Scientist: The surface in question is a set of strands and neighbouring loops on a cyanovirin-N domain-containing protein from the Colletotrichum orchidearum species complex. A helical minibinder of 71 residues covers it.

The target sequence is: MKAINALVLPALLANGALAGFSGFMGNCKFMAFSRGKDEKNPAIIYECPLKDGAEWPHISCSMVQLNDCFANRGGKLVISERGNFGHSCENCRYDPDNGVLDCQCGDGAGGKKDTYIWIGESVRTAAYGKVHCYGIIPGANCNF

The starting binder is: MIEENLEEQLEAAKDDDEKMQDLVLEGFFILYNDPGSVDKSVLREILKFANDHPDEFSPNFKEFLRKRIEE

This is the structural model for those sequences.
């Protein structure tokens, strides 16, 4: 259930998650969620000002390939550099109001499990309006 | 010229939502890199697709397109 993260924000109880939440989600605009080729390369697209109050064209666009940020381990989404979860998950959805990614992920035993993760556990802001995880910064112009 | 090819690609892909999503995002990225490079009729087509897919394209995305159409 995704509503728990919006109401309770369990990541607020973890020190690192508060920093991630106040970073890109507080300063950036959600633009789009892409499921990618064959629905295996989900990505989020955010637009951030280069400085406070900046407007077009003085804004930066970031496309974060979520396969770089998370893995599927036994049907559960977890943070992992280049974890490539999208190759064993399907029906991924992103709730930008709460920063929650949810998918149905293979459990390694022939089944699939519903799972979710708050992307602020891994996704961060960087200088000049970039959004990334693990320092994997997308190209300046939102290129795939 | 890329936008002309994009228009043909959109028409060819109109029944394939995965291809349409990719093309819509490509159009957005072209605009982001070179404002004014995409014909407004193509922008309206992209916006129409975005309106039909609110789980993928935010109000911010659509407002960005509207502003570029009005310029």
């Amino acid at each position: 259930m995704k509503a728990i993260n919006a109401l309770v924000l369990p990541a607020l109880l973890a020190n690192g998650a508060l920093a991630g939440f106040s970073g890109f989600m507080g300063n950036c605009k959600f633009m789009a969620f892409s499921r990618g080729k064959d629905e295996k390369n989900p990505a989020i697209i955010y637009e951030c000002p280069l400085k406070d109050g900046a407007e077009w064209p003085h804004i930066s666009c970031s496309m974060v390939q979520l396969n770089d940020c998370f893995a599927n381990r036994g049907g559960k989404l977890v943070i992992s550099e280049r974890g490539n979860f999208g190759h064993s998950c399907e029906n991924c959805r992103y709730d930008p109001d709460n920063g929650v990614l949810d998918c149905q992920c293979g459990d390694g035993a022939g089944g699939k499990k519903d799972t979710y993760i708050w992307i602020g556990e891994s996704v961060r802001t960087a200088a000049y309006g970039k959004v990334h995880c693990y320092g994997i910064i997308p190209g300046a112009n939102c290129n795939f | 010229m890329i936008e002309e090819n994009l228009e043909e690609q959109l028409e060819a892909a109109k029944d394939d939502d995965e291809k349409m999503q990719d093309l819509v995002l490509e159009g957005f990225f072209i605009l982001y890199n070179d404002p004014g490079s995409v014909d407004k009729s193509v922008l309206r087509e992209i916006l129409k697709f975005a309106n039909d897919h609110p789980d993928e394209f935010s109000p911010n995305f659509k407002e960005f397109l509207r502003k570029r159409i009005e310029e």

Colleague: The binder's second helix lies across those strands, while a loop and the fourth helix sit along target residues K29 to R35. All the structures and outcomes we discuss are computed predictions, plausible but unverified by measurement.

Scientist: Could you tell me whether L25V, in the binder's second helix, loses or gains affinity relative to the start?

Colleague: It is predicted to lose a great deal. Leucine rests against target I45 and F144, whereas the valine design has no reliable placement. Valine is shorter and branches near the backbone, so it may not reach that hydrophobic patch.

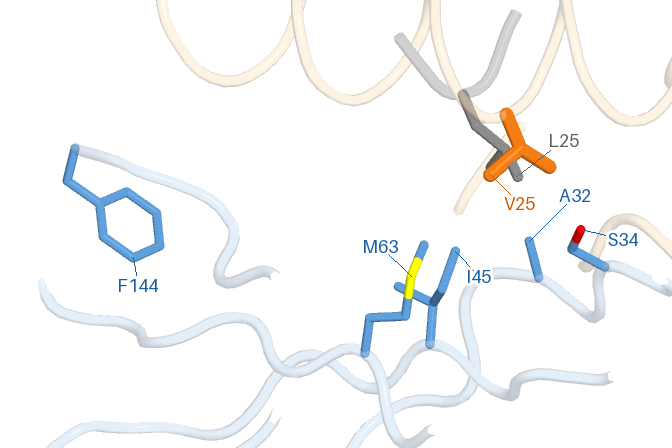
L25V near target I45, M63 and F144, with the old side chain gray, the new one orange and target residues blue. In every panel, a dashed line is a polar contact in that particular model; the discussion ignores those that don't recur across predictions.

Scientist: Tell me whether E18V, Y32R and P35G together gain or lose affinity.

Colleague: They gain predicted affinity, making this design the current lead. In helix two, V18 touches target E39, replacing a glutamate that contacts target K37 and D38 but puts a like charge near D38. R32 gives up tyrosine's contacts with target I59 through C61, keeps W56 and forms a salt bridge with E47. Loop residue G35 loses proline's contact with target W56. Better charge matching may explain the gain, but no substitution can be credited alone.

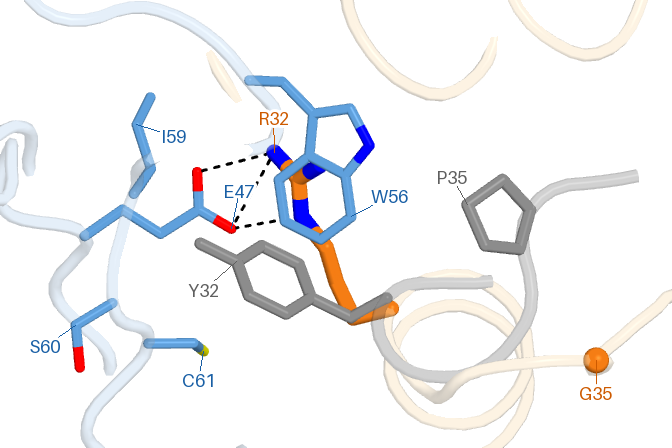
Y32R and P35G beside target E47, W56 and I59 through C61.

Scientist: What's the likely effect of F29L on that lead?

Colleague: A predicted loss in binding. This helix-two phenylalanine spans target I45, M63 and C142 through F144. Leucine keeps only C142 and F144, suggesting that the broad ring covers the patch better.

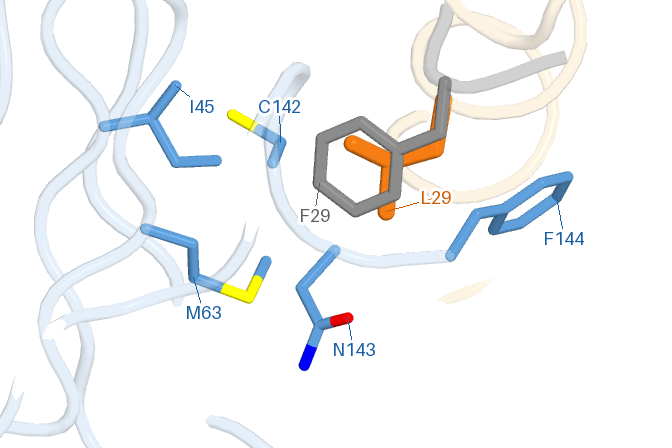
F29L among target I45, M63 and C142 through F144.

Scientist: Would F61Y, in helix four, make the binder better?

Colleague: Probably not; it looks far worse. Phenylalanine lies against target M31, and with tyrosine no dependable complex emerges. The added hydroxyl may lack room or a hydrogen-bond partner.

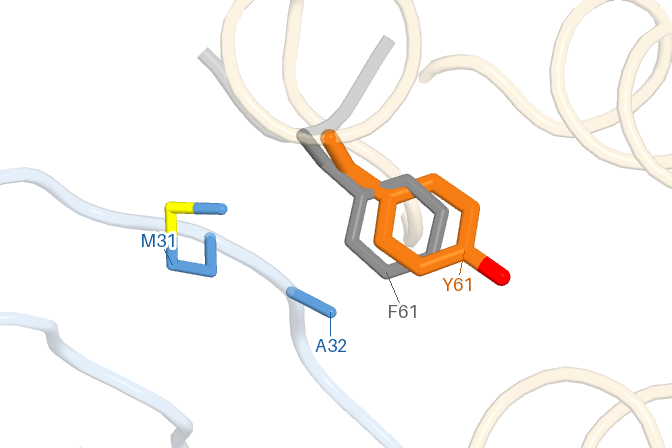
F61Y beside target M31 and A32.

Scientist: Does F61M make the binder less effective?

Colleague: Yes, it is predicted to bind less well, although methionine still touches target M31. Elsewhere, binder D22 loses contact with target F144. Taken with tyrosine, this suggests the position prefers a rigid, wholly nonpolar ring.

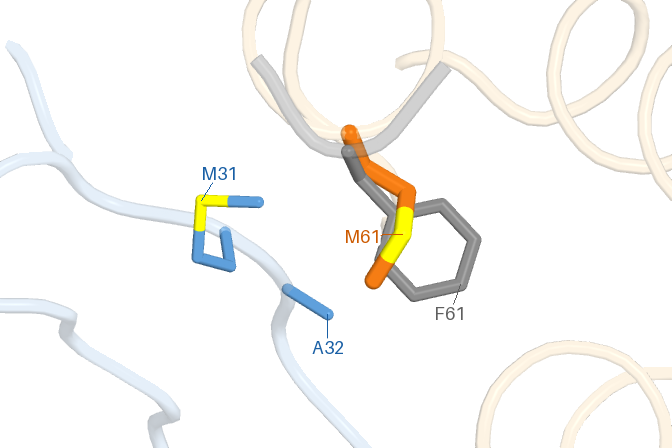
F61M beside target M31 and A32.

Scientist: Does D22T, in helix two, lose or gain affinity against the current lead?

Colleague: It gains in the prediction and is carried forward. Aspartate hydrogen-bonds to target S34 and touches F144; threonine gives up that bond, keeps F144 and adds K37. Binder N33 also gains a hydrogen bond to the target's C142 backbone. An uncharged side chain may be easier to bury beside an aromatic ring.

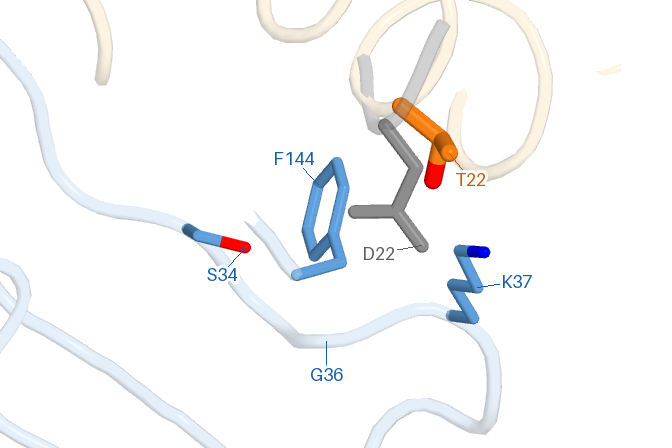
D22T near target S34, K37 and F144.

Scientist: Tell me which way affinity moves with N60R, in helix four.

Colleague: Computed affinity falls sharply. Asparagine fits against target K29 and M31 and hydrogen-bonds to the F30 backbone. The arginine design cannot be placed with confidence; its length, or its positive charge near K29, may be responsible.

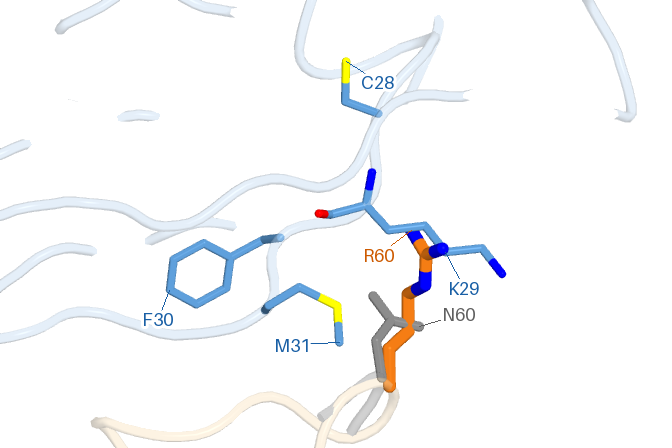
N60R overlaid on the earlier design's pose, near target K29, F30 and M31.

Scientist: What should we expect from N33G, in the loop after helix two?

Colleague: A large loss in binding is expected. Asparagine touches target N141 and bonds to the C142 backbone, while glycine makes no lasting contact. Binder T22 also loses target F144, and binder F29 loses target N143, so the asparagine may steady the binder against this whole stretch.

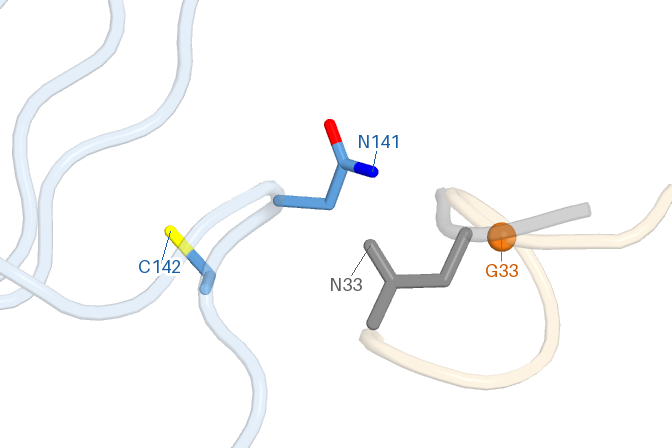
N33G beside target N141 and C142.

Scientist: Would L25V improve the binder now that the lead has changed?

Colleague: Probably not; it again looks far worse. Leucine here meets target S34, I45 and F144, and valine leaves the binding position uncertain. The intervening substitutions apparently don't compensate for its shorter reach.

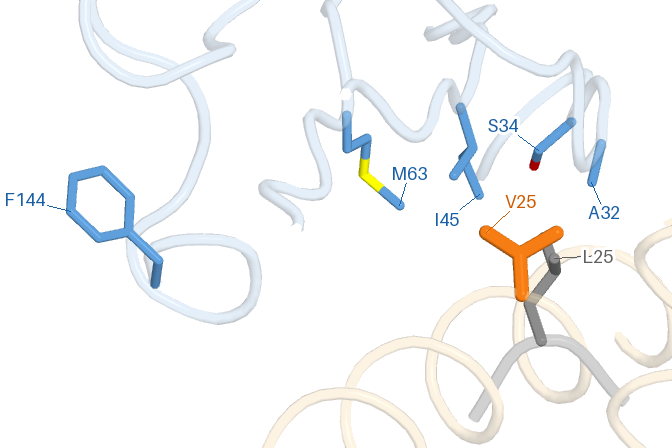
L25V near target S34, I45 and F144.

Scientist: Does F28N, in helix two, weaken binding?

Colleague: Yes, greatly, according to the model. The ring leans on target M31, and the asparagine design finds no convincing fit. A small polar amide is probably a poor partner for methionine's greasy side chain.

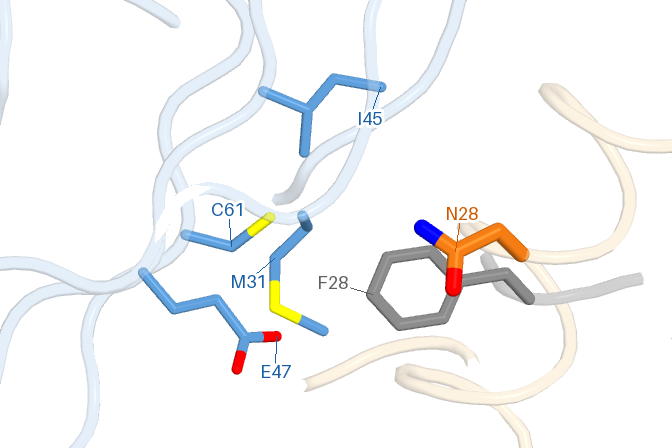
F28N overlaid on the earlier design's pose, near target M31, I45 and E47.

Scientist: Can you say whether combining F29N, R32K and F57E loses or gains affinity?

Colleague: It is expected to lose heavily, with no trustworthy bound arrangement. In the lead, F29 covers the patch around target M63, R32 pairs with target E47, and loop residue F57 touches target A32. Making both aromatic positions polar could be costly, but their effects can't be separated from the lysine's.

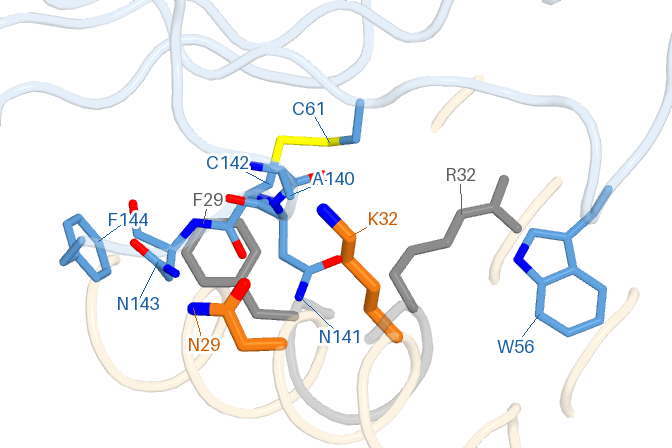
F29N and R32K overlaid on the earlier design's pose, near target W56, C61, C142 and F144.

Scientist: Tell me whether Q21N, in helix two, gains or loses affinity.

Colleague: It gains modelled affinity and becomes the current lead. Both amides hydrogen-bond to the target backbone at F33 and R35, but asparagine rests against R35 instead of S34. Binder E56 gains packing against target R35, and binder F61 against target A32. The shorter side chain may let the surfaces settle closer.

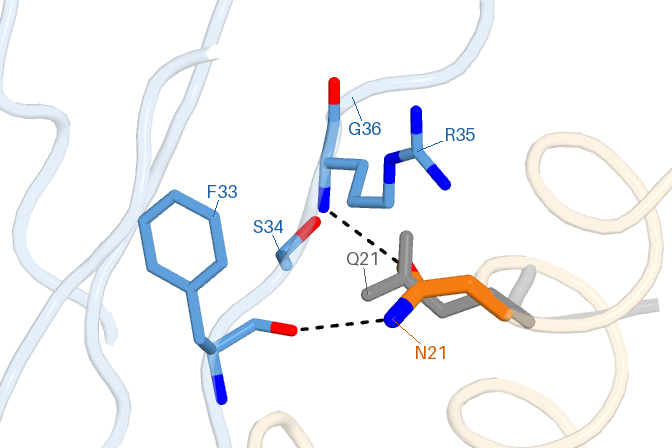
Q21N alongside target F33 through G36.

Scientist: What's the likely effect of E56V, in the loop before helix four?

Colleague: A large predicted loss in binding, with the complex poorly defined. Glutamate forms a salt bridge with target R35 and a backbone-to-backbone hydrogen bond with target F33. Valine cannot supply the charge, which may help hold the loop in place.

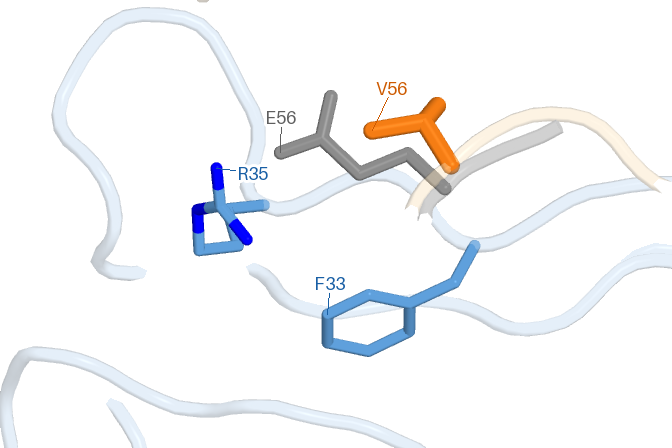
E56V beside target F33 and R35.

Scientist: Would V18Y make the binder better?

Colleague: Probably not; it looks worse. Valine and tyrosine both touch target R35 and E39, so the contacts don't explain the difference.

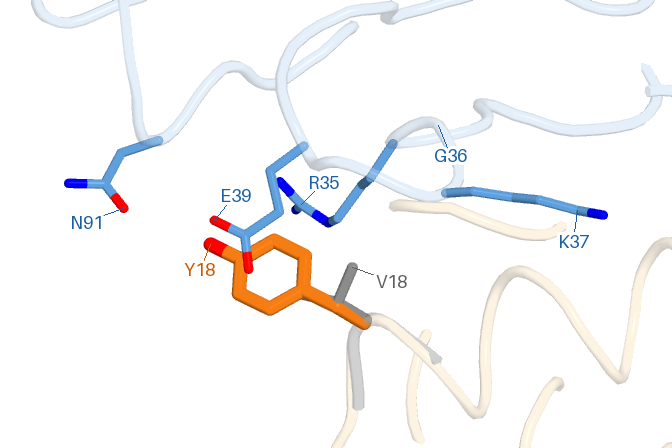
V18Y near target R35, K37 and E39.

Scientist: Does E56S leave the binder less effective?

Colleague: Yes, far less in the prediction, and its position on the target is unresolved. Serine is polar but short and uncharged, so polarity alone seems unable to replace glutamate's pairing with target R35.

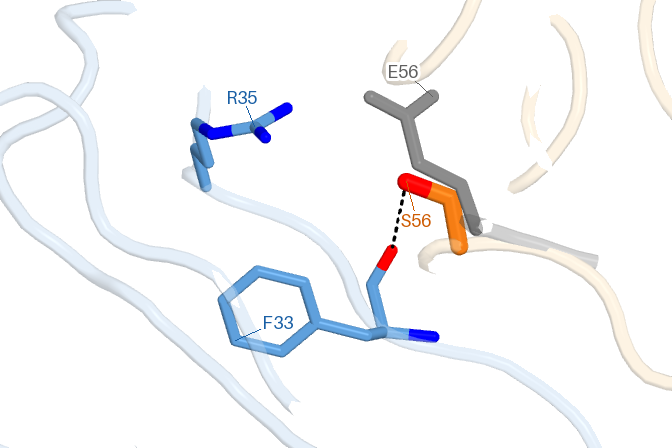
E56S beside target F33 and R35.

Scientist: Relative to the current lead, does a design with L25V, E56Q and F57L lose or gain affinity?

Colleague: Predicted affinity drops steeply, and no clear binding mode appears. The substitutions shorten the side chain facing target I45, neutralize the partner of target R35 and remove the ring on target A32. L25V is damaging alone in earlier leads, so this says little about the other two.

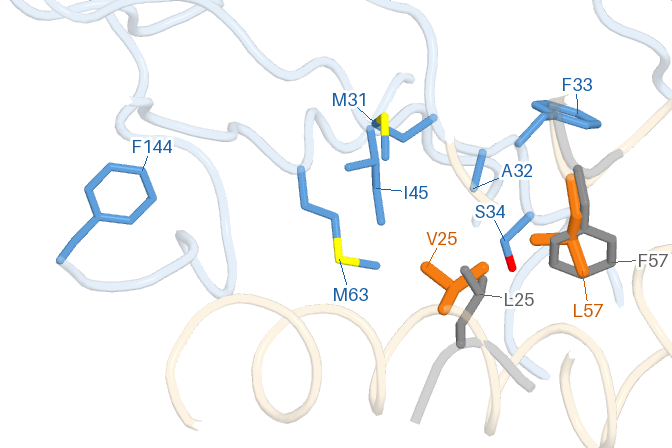
L25V and F57L near target A32, I45 and F144.

Scientist: Tell me whether T22I, N33I and F57W together raise or lower affinity.

Colleague: They lower computed affinity greatly, leaving no credible docking. Isoleucine adds bulk where threonine meets target K37 and F144, I33 cannot make asparagine's side-chain bond to target C142, and tryptophan may crowd target A32. Any of these could contribute.

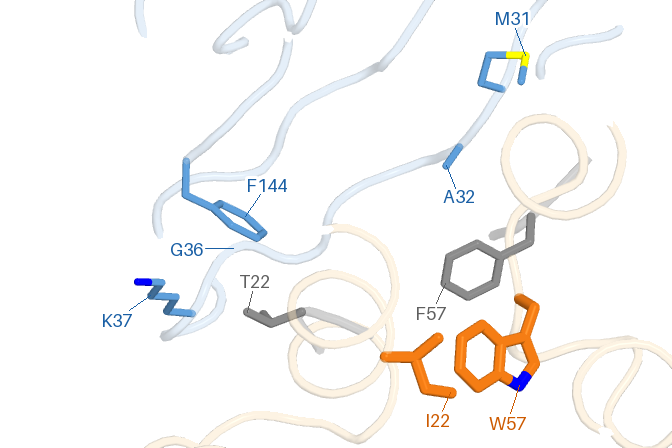
T22I and F57W overlaid on the earlier design's pose, near target A32, K37 and F144.

Scientist: What's the likely result of N21G, T22L and F29M?

Colleague: Binding is predicted to be much weaker, without a settled placement. Glycine removes the amide that bonds to target F33 and R35 and may loosen the helix. Leucine enlarges the side chain beside target K37, and methionine replaces the ring over target M63. Their individual shares are unknown.

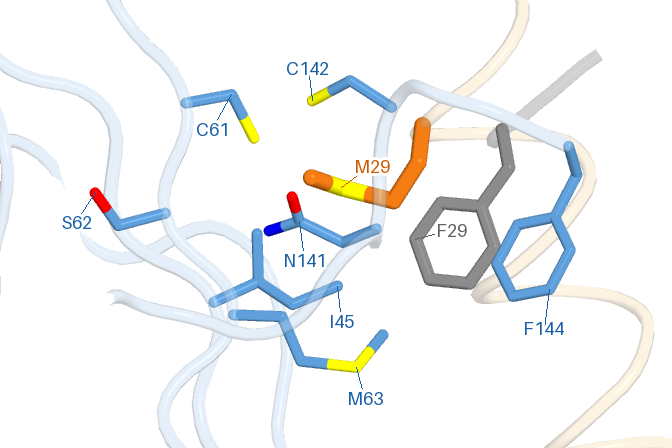
F29M near target I45, M63, C142 and F144.

Scientist: Would E56I be an improvement?

Colleague: Probably not; it looks far worse, and the model cannot seat it reliably. Like valine and serine, isoleucine cannot form the salt bridge to target R35, which points to glutamate's charge and reach as the missing features.

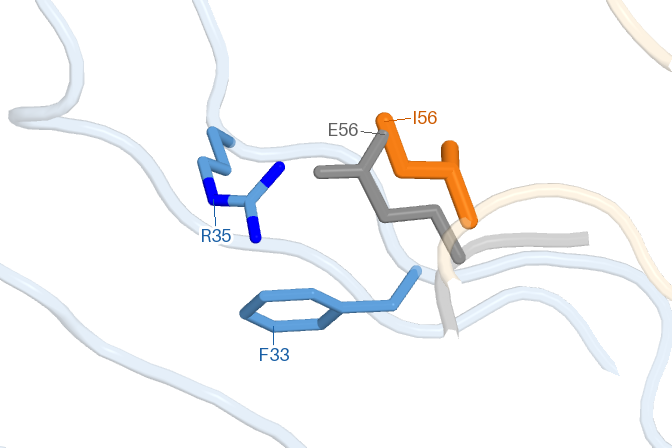
E56I beside target F33 and R35.

Scientist: Which design comes out best overall?

Colleague: The one carrying E18V, Q21N, D22T, Y32R and P35G. It is predicted to be far better than the start, with a confidently modelled interface.

Its sequence is: MIEENLEEQLEAAKDDDVKMNTLVLEGFFILRNDGGSVDKSVLREILKFANDHPDEFSPNFKEFLRKRIEE

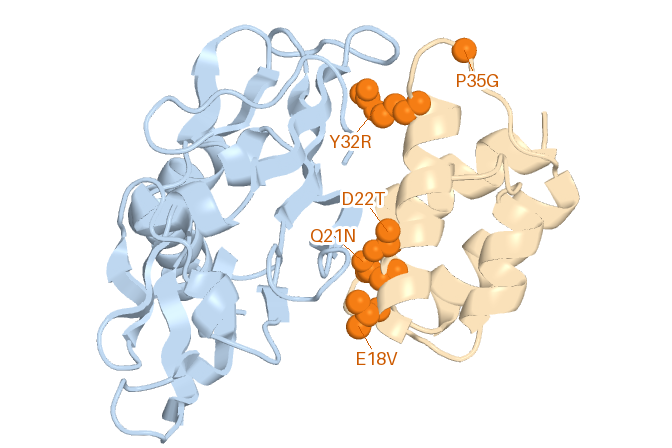
The whole final complex, with the target pale blue, the binder pale orange and side chains that differ from the start as orange spheres.

Scientist: So what does this target want from a binder?

Colleague: The predictions favor a closely fitted hydrophobic centre. Binder L25 and F29 cover the patch formed by target I45, M63 and F144, while binder F28 and F61 lie against target M31. Shape appears to matter as well as greasiness, since even nonpolar replacements fare worse at 25, 29 and 61.

Around that centre, they favor short amides at binder positions 21, 33 and 60 to hydrogen-bond with the target backbone, glutamate at 56 opposite target R35, and threonine over aspartate at 22. Binder V18, R32 and G35 are supported only as a group, with R32 pairing with target E47. Binder F57 touches target A32 and binder S58 bonds to the target's F30 and M31 backbone, though neither is tested alone.

The predictions argue against shrinking binder L25, removing the rings at 28, 29 or 61, placing tyrosine at 18 or 61, putting glycine at 33 or arginine at 60, and giving up the negative charge at 56.